Binder design against Cupin domain protein (Modular protein)

Target, a bacterial Cupin domain protein (Modular protein): MAKKKTNLKSKTKTRRLKPPSRAGRAVWKRTASPAALQYIPWSSVPLEELNPLLQRQMVWGQEIMLARVLLKKGCIVPEHSHHNEQLTYIVEGALKFWIDGREIVVRAGETLCIPSNMPHKAEALADTVDLDVFCPPRSDWINKTDQYLREKK

Starting binder: DEQLLLNIGSAAASVLYYKRKMAEEGPGSEDYPRYARYYNSAFDHWEMLLSRYLRERGQSLDFDKLRQ

The two are predicted to dock like this:
């Protein structure tokens, strides 16, 4: 028996065994529709004012939403929860979170990952540019059923 | 708690949205399993909030029946 560690490099050619055309692969996956490619500069996205201290804009695909949230100093995001997992990245400023029994200040360049269903409250400690990633997309934001953000103070 | 009621309302709207998307797509659509996952996740969240509210008032609901 010749045990050879030889020539696994030919695996790349083996993976291309029957791709004389990509059309053949497209036929056997014909029912799958790929997500459409979208180029969406922030300048083309409507900026929604929820209250005098809070504005946002959002883009989404099938599985993920990216939102750009503008908070003036002193803005309060009332305590709430949602089924979406959230990853927050602060571009500028700082948000103070009350979450999981703790107070956490997330500053420019820092992140916070908020699990599904975990209650949280936030306050902007300065004028803040906040990027939030949600999975799945926030349907309540898309459909404007997010009443907890629309109460004026 | 008015904030809790607002959060329950938002959660309910999400549940109804995903239910509608499932009906629009139909079980044969490749998007249906995704909307079904979202529906169940949104339903779990709504149930959590509403159960908390009802328990404080000595009330309960059969959420397994409602998940139809």
């Amino acid at each position: 028996m010749a045990k050879k560690k030889t020539n696994l490099k030919s695996k790349t050619k083996t993976r291309r065994l029957k791709p004389p055309s990509r059309a053949g692969r497209a036929v056997w996956k014909r029912t799958a529709s790929p997500a459409a490619l979208q180029y969406i500069p922030w300048s083309s996205v409507p900026l929604e004012e929820l209250n005098p201290l809070l504005q946002r804009q959002m883009v989404w695909g099938q599985e993920i939403m990216l939102a750009r949230v503008l908070l003036k100093k002193g803005c309060i995001v009332p305590e709430h929860s949602h089924h979406n997992e959230q990853l927050t990245y602060i571009v500028e400023g700082a948000l103070k979170f009350w979450i999981d029994g703790r107070e956490i200040v997330v500053r420019a360049g820092e992140t916070l990952c908020i699990p599904s269903n975990m209650p949280h409250k936030a306050e902007a400690l300065a004028d803040t540019v906040d990027l939030d990633v949600f999975c799945p997309p926030r349907s309540d934001w898309i459909n404007k059923t997010d009443q907890y953000l629309r109460e004026k103070k | 708690d008015e904030q809790l009621l607002l959060n329950i309302g938002s959660a309910a709207a999400s549940v109804l949205y995903y239910k509608r998307k499932m009906a629009e797509e139909g079980p044969g659509s490749e998007d249906y399993p995704r909307y079904a996952r979202y529906y169940n996740s949104a339903f779990d969240h709504w149930e959590m909030l509403l159960s908390r509210y009802l328990r404080e008032r000595g009330q309960s609901l059969d959420f397994d029946k409602l998940r139809q």

All structures and binding effects here are model predictions, and experiments might show otherwise.

Step 1. His45Asp on the binder: predicted binding down vs. the running best, the starting design. On helix 2, His45 had hydrogen-bonded to the target's Ser81 and His82 and packed against both, as well as His83 and Asn117. The variant could not be placed reliably. A short carboxylate probably could not replace a ring that both bonded and packed. His45 stayed.

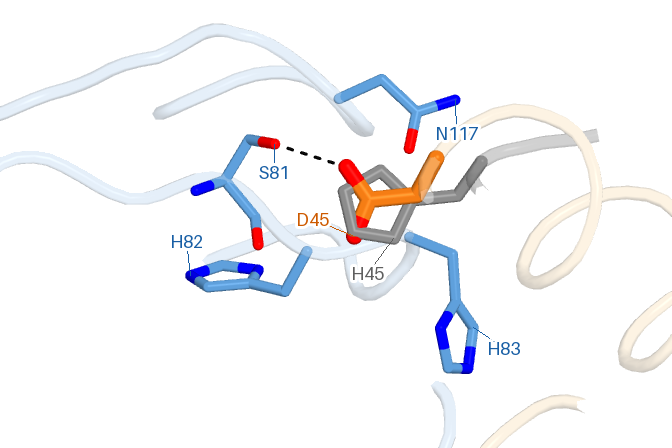
His45Asp by target Ser81, His82, His83 and Asn117, with the old side chain gray, the new one orange and target residues blue. Here and below, any dashes link polar atoms that lie close in one sampled model; a bond that most other predictions lack is treated as absent in the text.

Step 2. The Ser41Asp variant, modelled in complex with the target, was seemingly a much stronger binder. This helix 2 position packed against the target's His83 before and after, and the binder shifted. A carboxylate can pair well with histidine, but no such bond appeared, so the contacts left the gain unexplained. The variant became the running best.

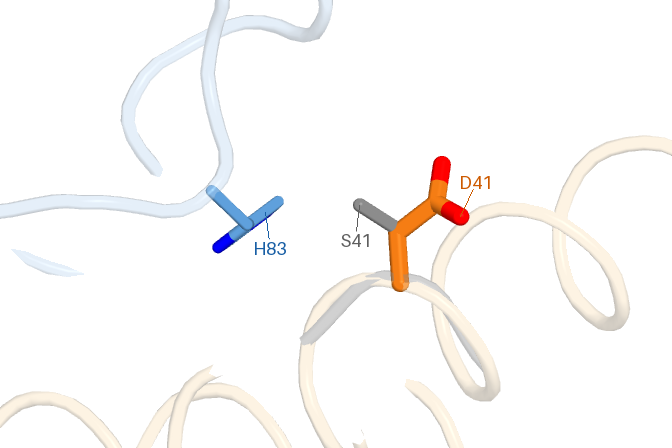
Ser41Asp by target His83, with the old binder laid onto the new pose.

Step 3. Tyr18Lys in the binder, compared with the running best, produced far looser predicted binding. From helix 1, Tyr18 had hydrogen-bonded to the target's His83 and rested against it and Ser139. With lysine, no dependable binding position emerged, perhaps because a flexible, charged chain offered neither the ring's flat face nor its hydroxyl. The change was dropped.

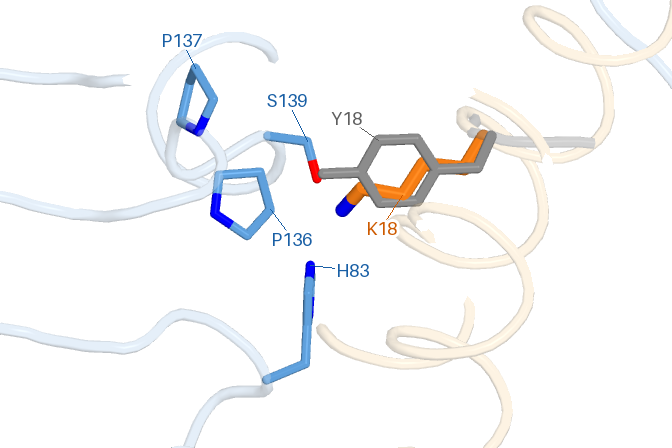
Tyr18Lys by target His83, Pro136, Pro137 and Ser139, with the variant laid onto the earlier pose.

Step 4. Lys19Arg on the binder: predicted binding about flat vs. the running best. Neither side chain at this helix 1 position kept steady contact with the target, though the pose moved. Swapping one positive residue for another outside the interface apparently mattered little, and Lys19 stayed.

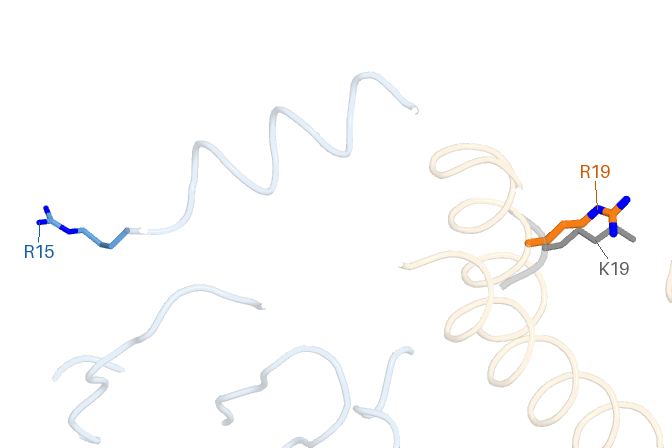
Lys19Arg shown with target Arg15.

Step 5. The variant with Asn7Ser, Ala12Gln and Trp46Tyr, modelled with the target, was seemingly a weaker binder than the running best. On helix 1, Asn7 had packed on the target's His80 and hydrogen-bonded to its Ser81 backbone, whereas serine held no lasting contact. Binder positions 12 and 46 made none before or after. The pose shifted, and binder Gln3 left target Pro78. Shortening residue 7 was a plausible cause, but was not tested alone. None of the changes was kept.

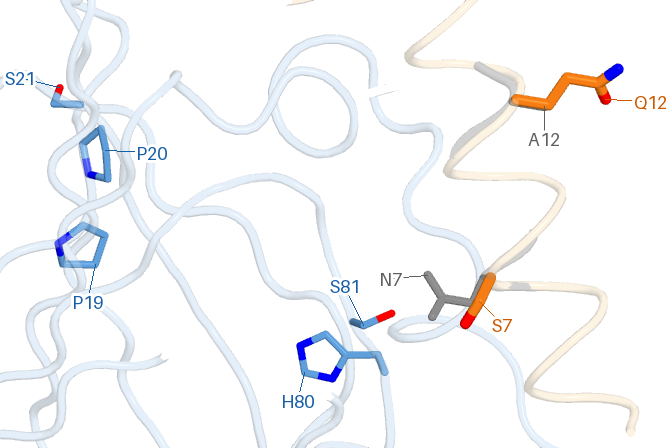
Asn7Ser and Ala12Gln shown with target Pro19, Pro20, Ser21, His80 and Ser81.

Step 6. Ala42Gln in the binder produced much looser predicted binding than the running best. Ala42, on helix 2, had sat against the target's His83, and the variant found no convincing pose. A space suited to a methyl group probably had no room for glutamine. Alanine was retained.

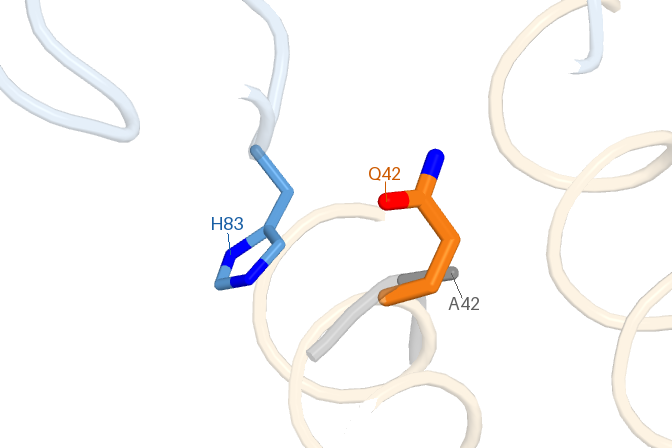
Ala42Gln by target His83.

Step 7. Asn7Gln on the binder: predicted binding essentially flat vs. the running best. In a shifted pose, the longer amide still packed on the target's His80, added contact with its Tyr148, and moved its backbone hydrogen bond from Ser81 to Glu79. Either amide seemed able to reach this target loop, so the exchange looked even. Asn7 stayed.

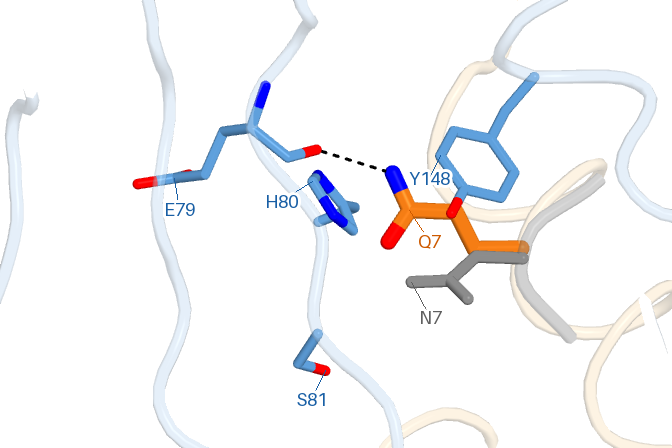
Asn7Gln by target Glu79, His80, Ser81 and Tyr148.

Step 8. The Arg34Asn variant, modelled in complex, was seemingly a far weaker binder than the running best. Arg34 on helix 2 had lain against the target's Gln62 and Glu63, and without it the binder's placement became uncertain. Asparagine likely lacked the reach and positive charge that suited this acidic spot. The change was discarded.

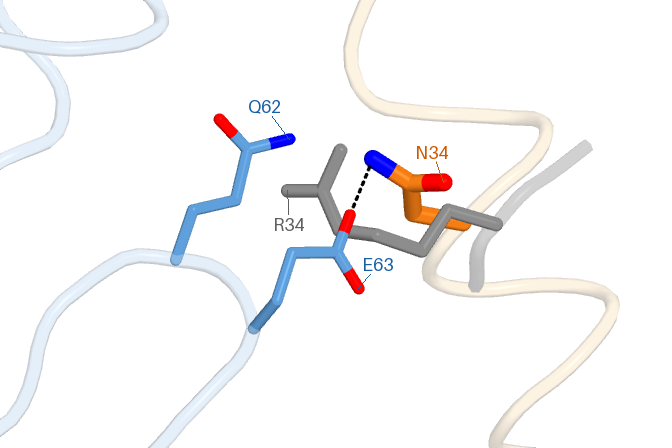
Arg34Asn by target Gln62 and Glu63.

Step 9. Asn7Gln, Ser10Asn and Asp41Ser in the binder together produced predicted binding roughly equivalent to the running best. Gln7 made the same contacts as in step 7. On helix 1, Ser10 had hydrogen-bonded to the target backbone at Thr145 and Gln147, while Asn10 bonded to Asp140 and Thr145 and packed on Asp140. Residue 41 stayed against target His83. The pose moved, and binder Gln3 lost target Pro78, while binder Arg37 lost its salt bridge to target Glu63. Undoing step 2 thus carried no evident net cost here, possibly because the other changes compensated. The set was not adopted.

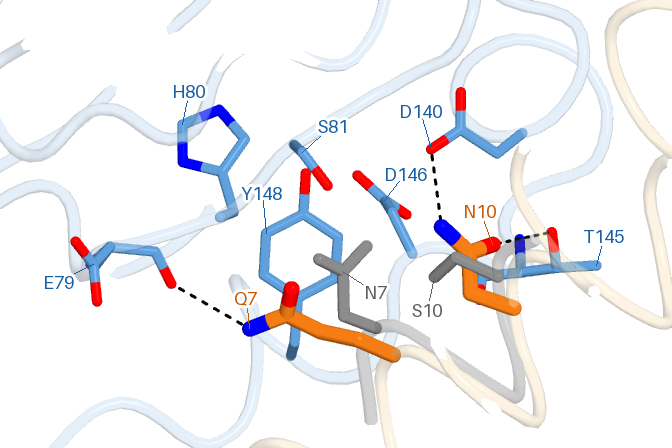
Ser10Asn and Asn7Gln by target Glu79, His80, Ser81, Asp140, Thr145, Asp146 and Tyr148.

Step 10. Met48Ser on the binder: predicted binding down vs. the running best. Met48 had reached from helix 2 to pack on the target's Asn117. Serine made no steady contact and the binder shifted, suggesting that the long, nonpolar side chain had supplied useful packing. Met48 stayed.

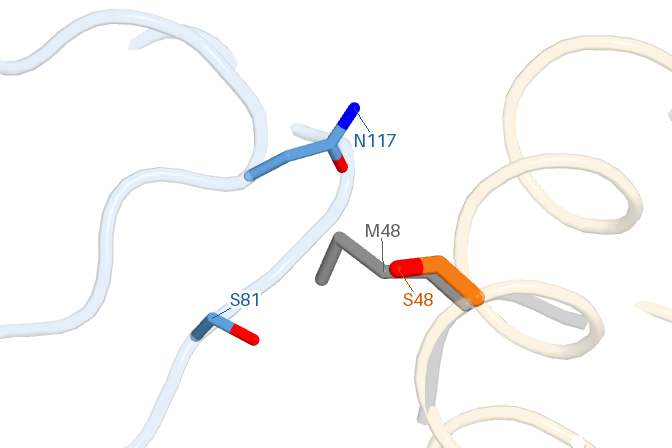
Met48Ser by target Ser81 and Asn117.

Step 11. The His45Ser variant, modelled with the target, was seemingly a much weaker binder than the running best. Serine touched the target's His83 and hydrogen-bonded to its Asn117, but gave up the histidine's hold on Ser81 and His82. As the pose shifted, binder Ser10 and Tyr18 also lost their hydrogen bonds to target Thr145 and His83, respectively. With step 1, this suggested that a small polar group could not stand in for the ring. His45 was kept.

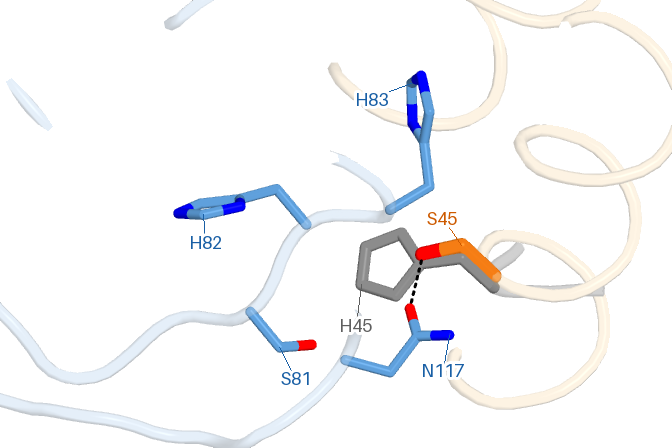
His45Ser by target Ser81, His82, His83 and Asn117.

Step 12. Tyr38Trp in the binder, compared with the running best, produced tighter predicted binding. On helix 2, Tyr38 had hydrogen-bonded to the target's Glu63 and packed on its Pro136. Tryptophan lost the bond but packed against both residues in an adjusted pose. Aromatic rings sit well on proline, and the broader surface may have outweighed the missing hydroxyl. This became the running best, carrying Asp41 and Trp38.

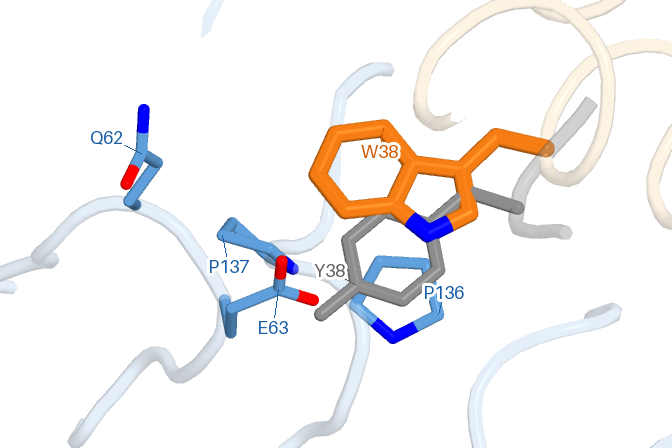
Tyr38Trp by target Gln62, Glu63, Pro136 and Pro137.

Step 13. Ser10Val on the binder: predicted binding down vs. the running best. Serine's hydrogen bond to the target's Thr145 backbone gave way to valine packing on its Asp140. A nonpolar group beside a carboxylate was probably poor compensation for that bond. The change was dropped.

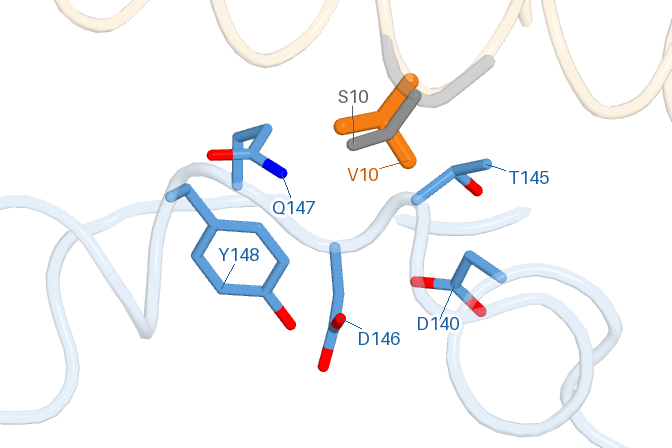
Ser10Val by target Asp140, Thr145, Asp146, Gln147 and Tyr148.

Step 14. The variant with Arg34Gln, Trp38Asn and Asp41Tyr, modelled in complex, was seemingly a far weaker binder than the running best. Arg34 had formed a salt bridge with the target's Glu63, Trp38 had covered its Glu63 and Pro136, and Asp41 had met its His83. No trustworthy pose remained. Lost charge, lost aromatic surface and added bulk along helix 2 could each have contributed, and their effects could not be separated. All were discarded.

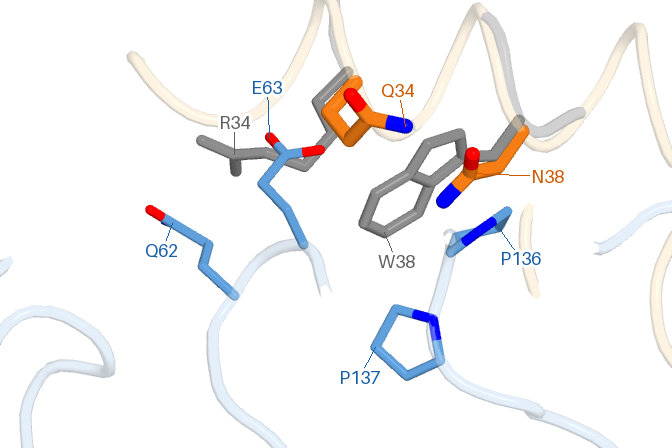
Arg34Gln and Trp38Asn by target Gln62, Glu63, Pro136 and Pro137, with the variant laid onto the earlier pose.

Step 15. Gln3Phe, Asp31Glu and Ala42Val in the binder produced looser predicted binding than the running best. Before and after, residue 3 on helix 1 packed on the target's Pro78, residue 31 on helix 2 only grazed its Gln62, and residue 42 met its His83. The pose shifted, however, and binder Tyr18 lost both its hydrogen bond and its packing with His83. Crowding by valine would fit step 6, though it was not isolated. The running best stood.

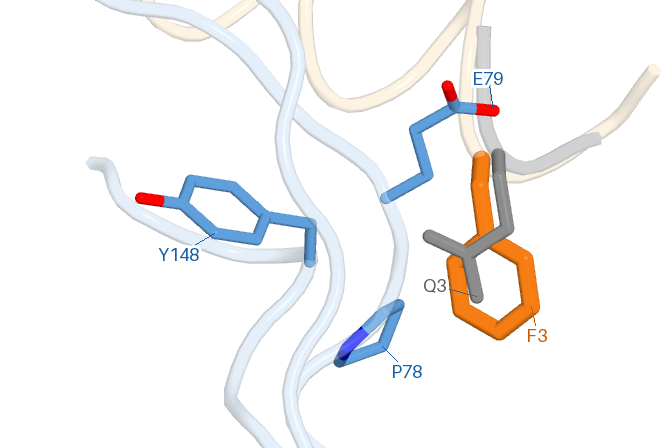
Gln3Phe by target Pro78, Glu79 and Tyr148.

Step 16. Ser10Asn on the binder: predicted binding about flat vs. the running best. In place of serine's bond to the target's Thr145 backbone, asparagine hydrogen-bonded to Asp140 and Thr145 and packed on Asp140. Binder Asn7 gained a hydrogen bond to target Ser81, but binder Ser14 lost its bond to target Ser139, and binder Gln3 left target Pro78. Gains and losses appeared to cancel, and the change was not carried forward.

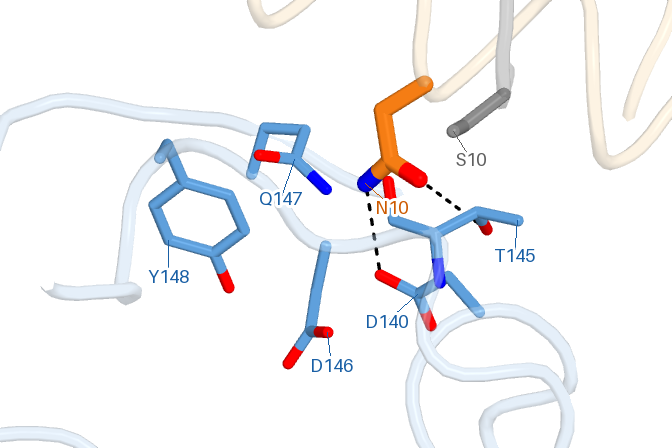
Ser10Asn by target Asp140, Thr145, Asp146, Gln147 and Tyr148.

Step 17. The variant with Ser10Asn, Ser14Thr and Leu50Tyr, modelled with the target, was seemingly a stronger binder than the running best. Asn10 again engaged the target's Asp140 and Thr145. On helix 1, Ser14 had hydrogen-bonded to target Ser139, whereas threonine only brushed His83, Ser139 and Asp140. Position 50 on helix 2 had no steady contact either way. Binder Asn7 switched its backbone partner from target Ser81 to Glu79, and binder Gln3 and Leu6 left target Pro78 and Tyr148, respectively. Since Ser10Asn alone had been neutral, the gain presumably involved one or both of the other changes, but the contacts did not show how. All three were kept.

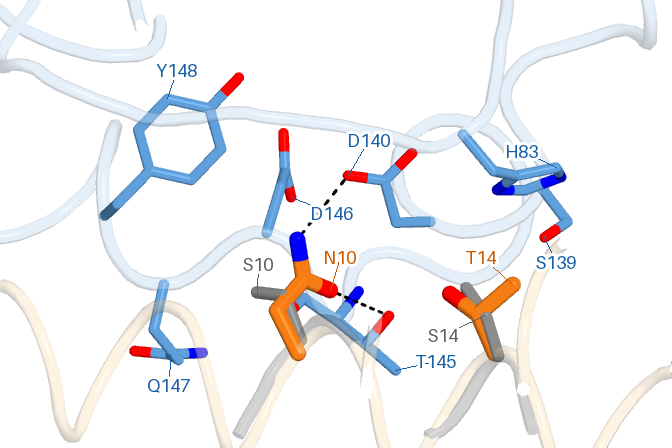
Ser10Asn and Ser14Thr by target His83, Ser139, Asp140, Thr145, Asp146, Gln147 and Tyr148.

The best design overall came from step 17 and carried Ser10Asn, Ser14Thr, Tyr38Trp, Ser41Asp and Leu50Tyr. Its interface was modelled with confidence, and it was predicted to bind far better than the starting design.

Final binder: DEQLLLNIGNAAATVLYYKRKMAEEGPGSEDYPRYARWYNDAFDHWEMLYSRYLRERGQSLDFDKLRQ

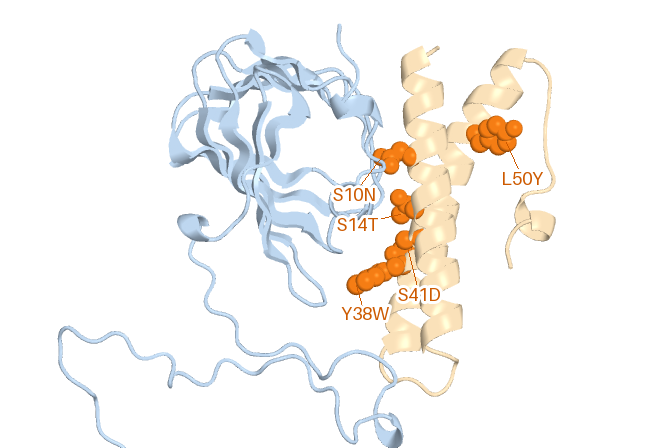
The whole final complex, with the target pale blue, the binder pale orange and side chains that differ from the start as orange spheres.

The predictions favored a binder that surrounded the target's loop from Ser81 to His83. That meant histidine at binder position 45 for both bonding and packing, tyrosine at 18 against target His83, a small alanine at 42, and a long methionine at 48 against target Asn117. Aspartate at 41 gave a large predicted gain, although serine was tolerated there alongside other changes. Near the target's Glu63 and Pro136, the models favored a long, positive arginine at binder position 34 and a broad aromatic at 38, tryptophan over tyrosine.

On helix 1, they favored an amide at 7 to reach the target backbone around His80, and a hydrogen-bonding serine or asparagine at 10 facing target Thr145. Binder Leu6, Ala13 and Tyr17 also packed on the target in the final model, but were never varied. The predictions argued against replacing binder His45, Arg34 or Met48 with short polar residues, exchanging Tyr18 for lysine, enlarging Ala42, or putting a nonpolar valine at position 10.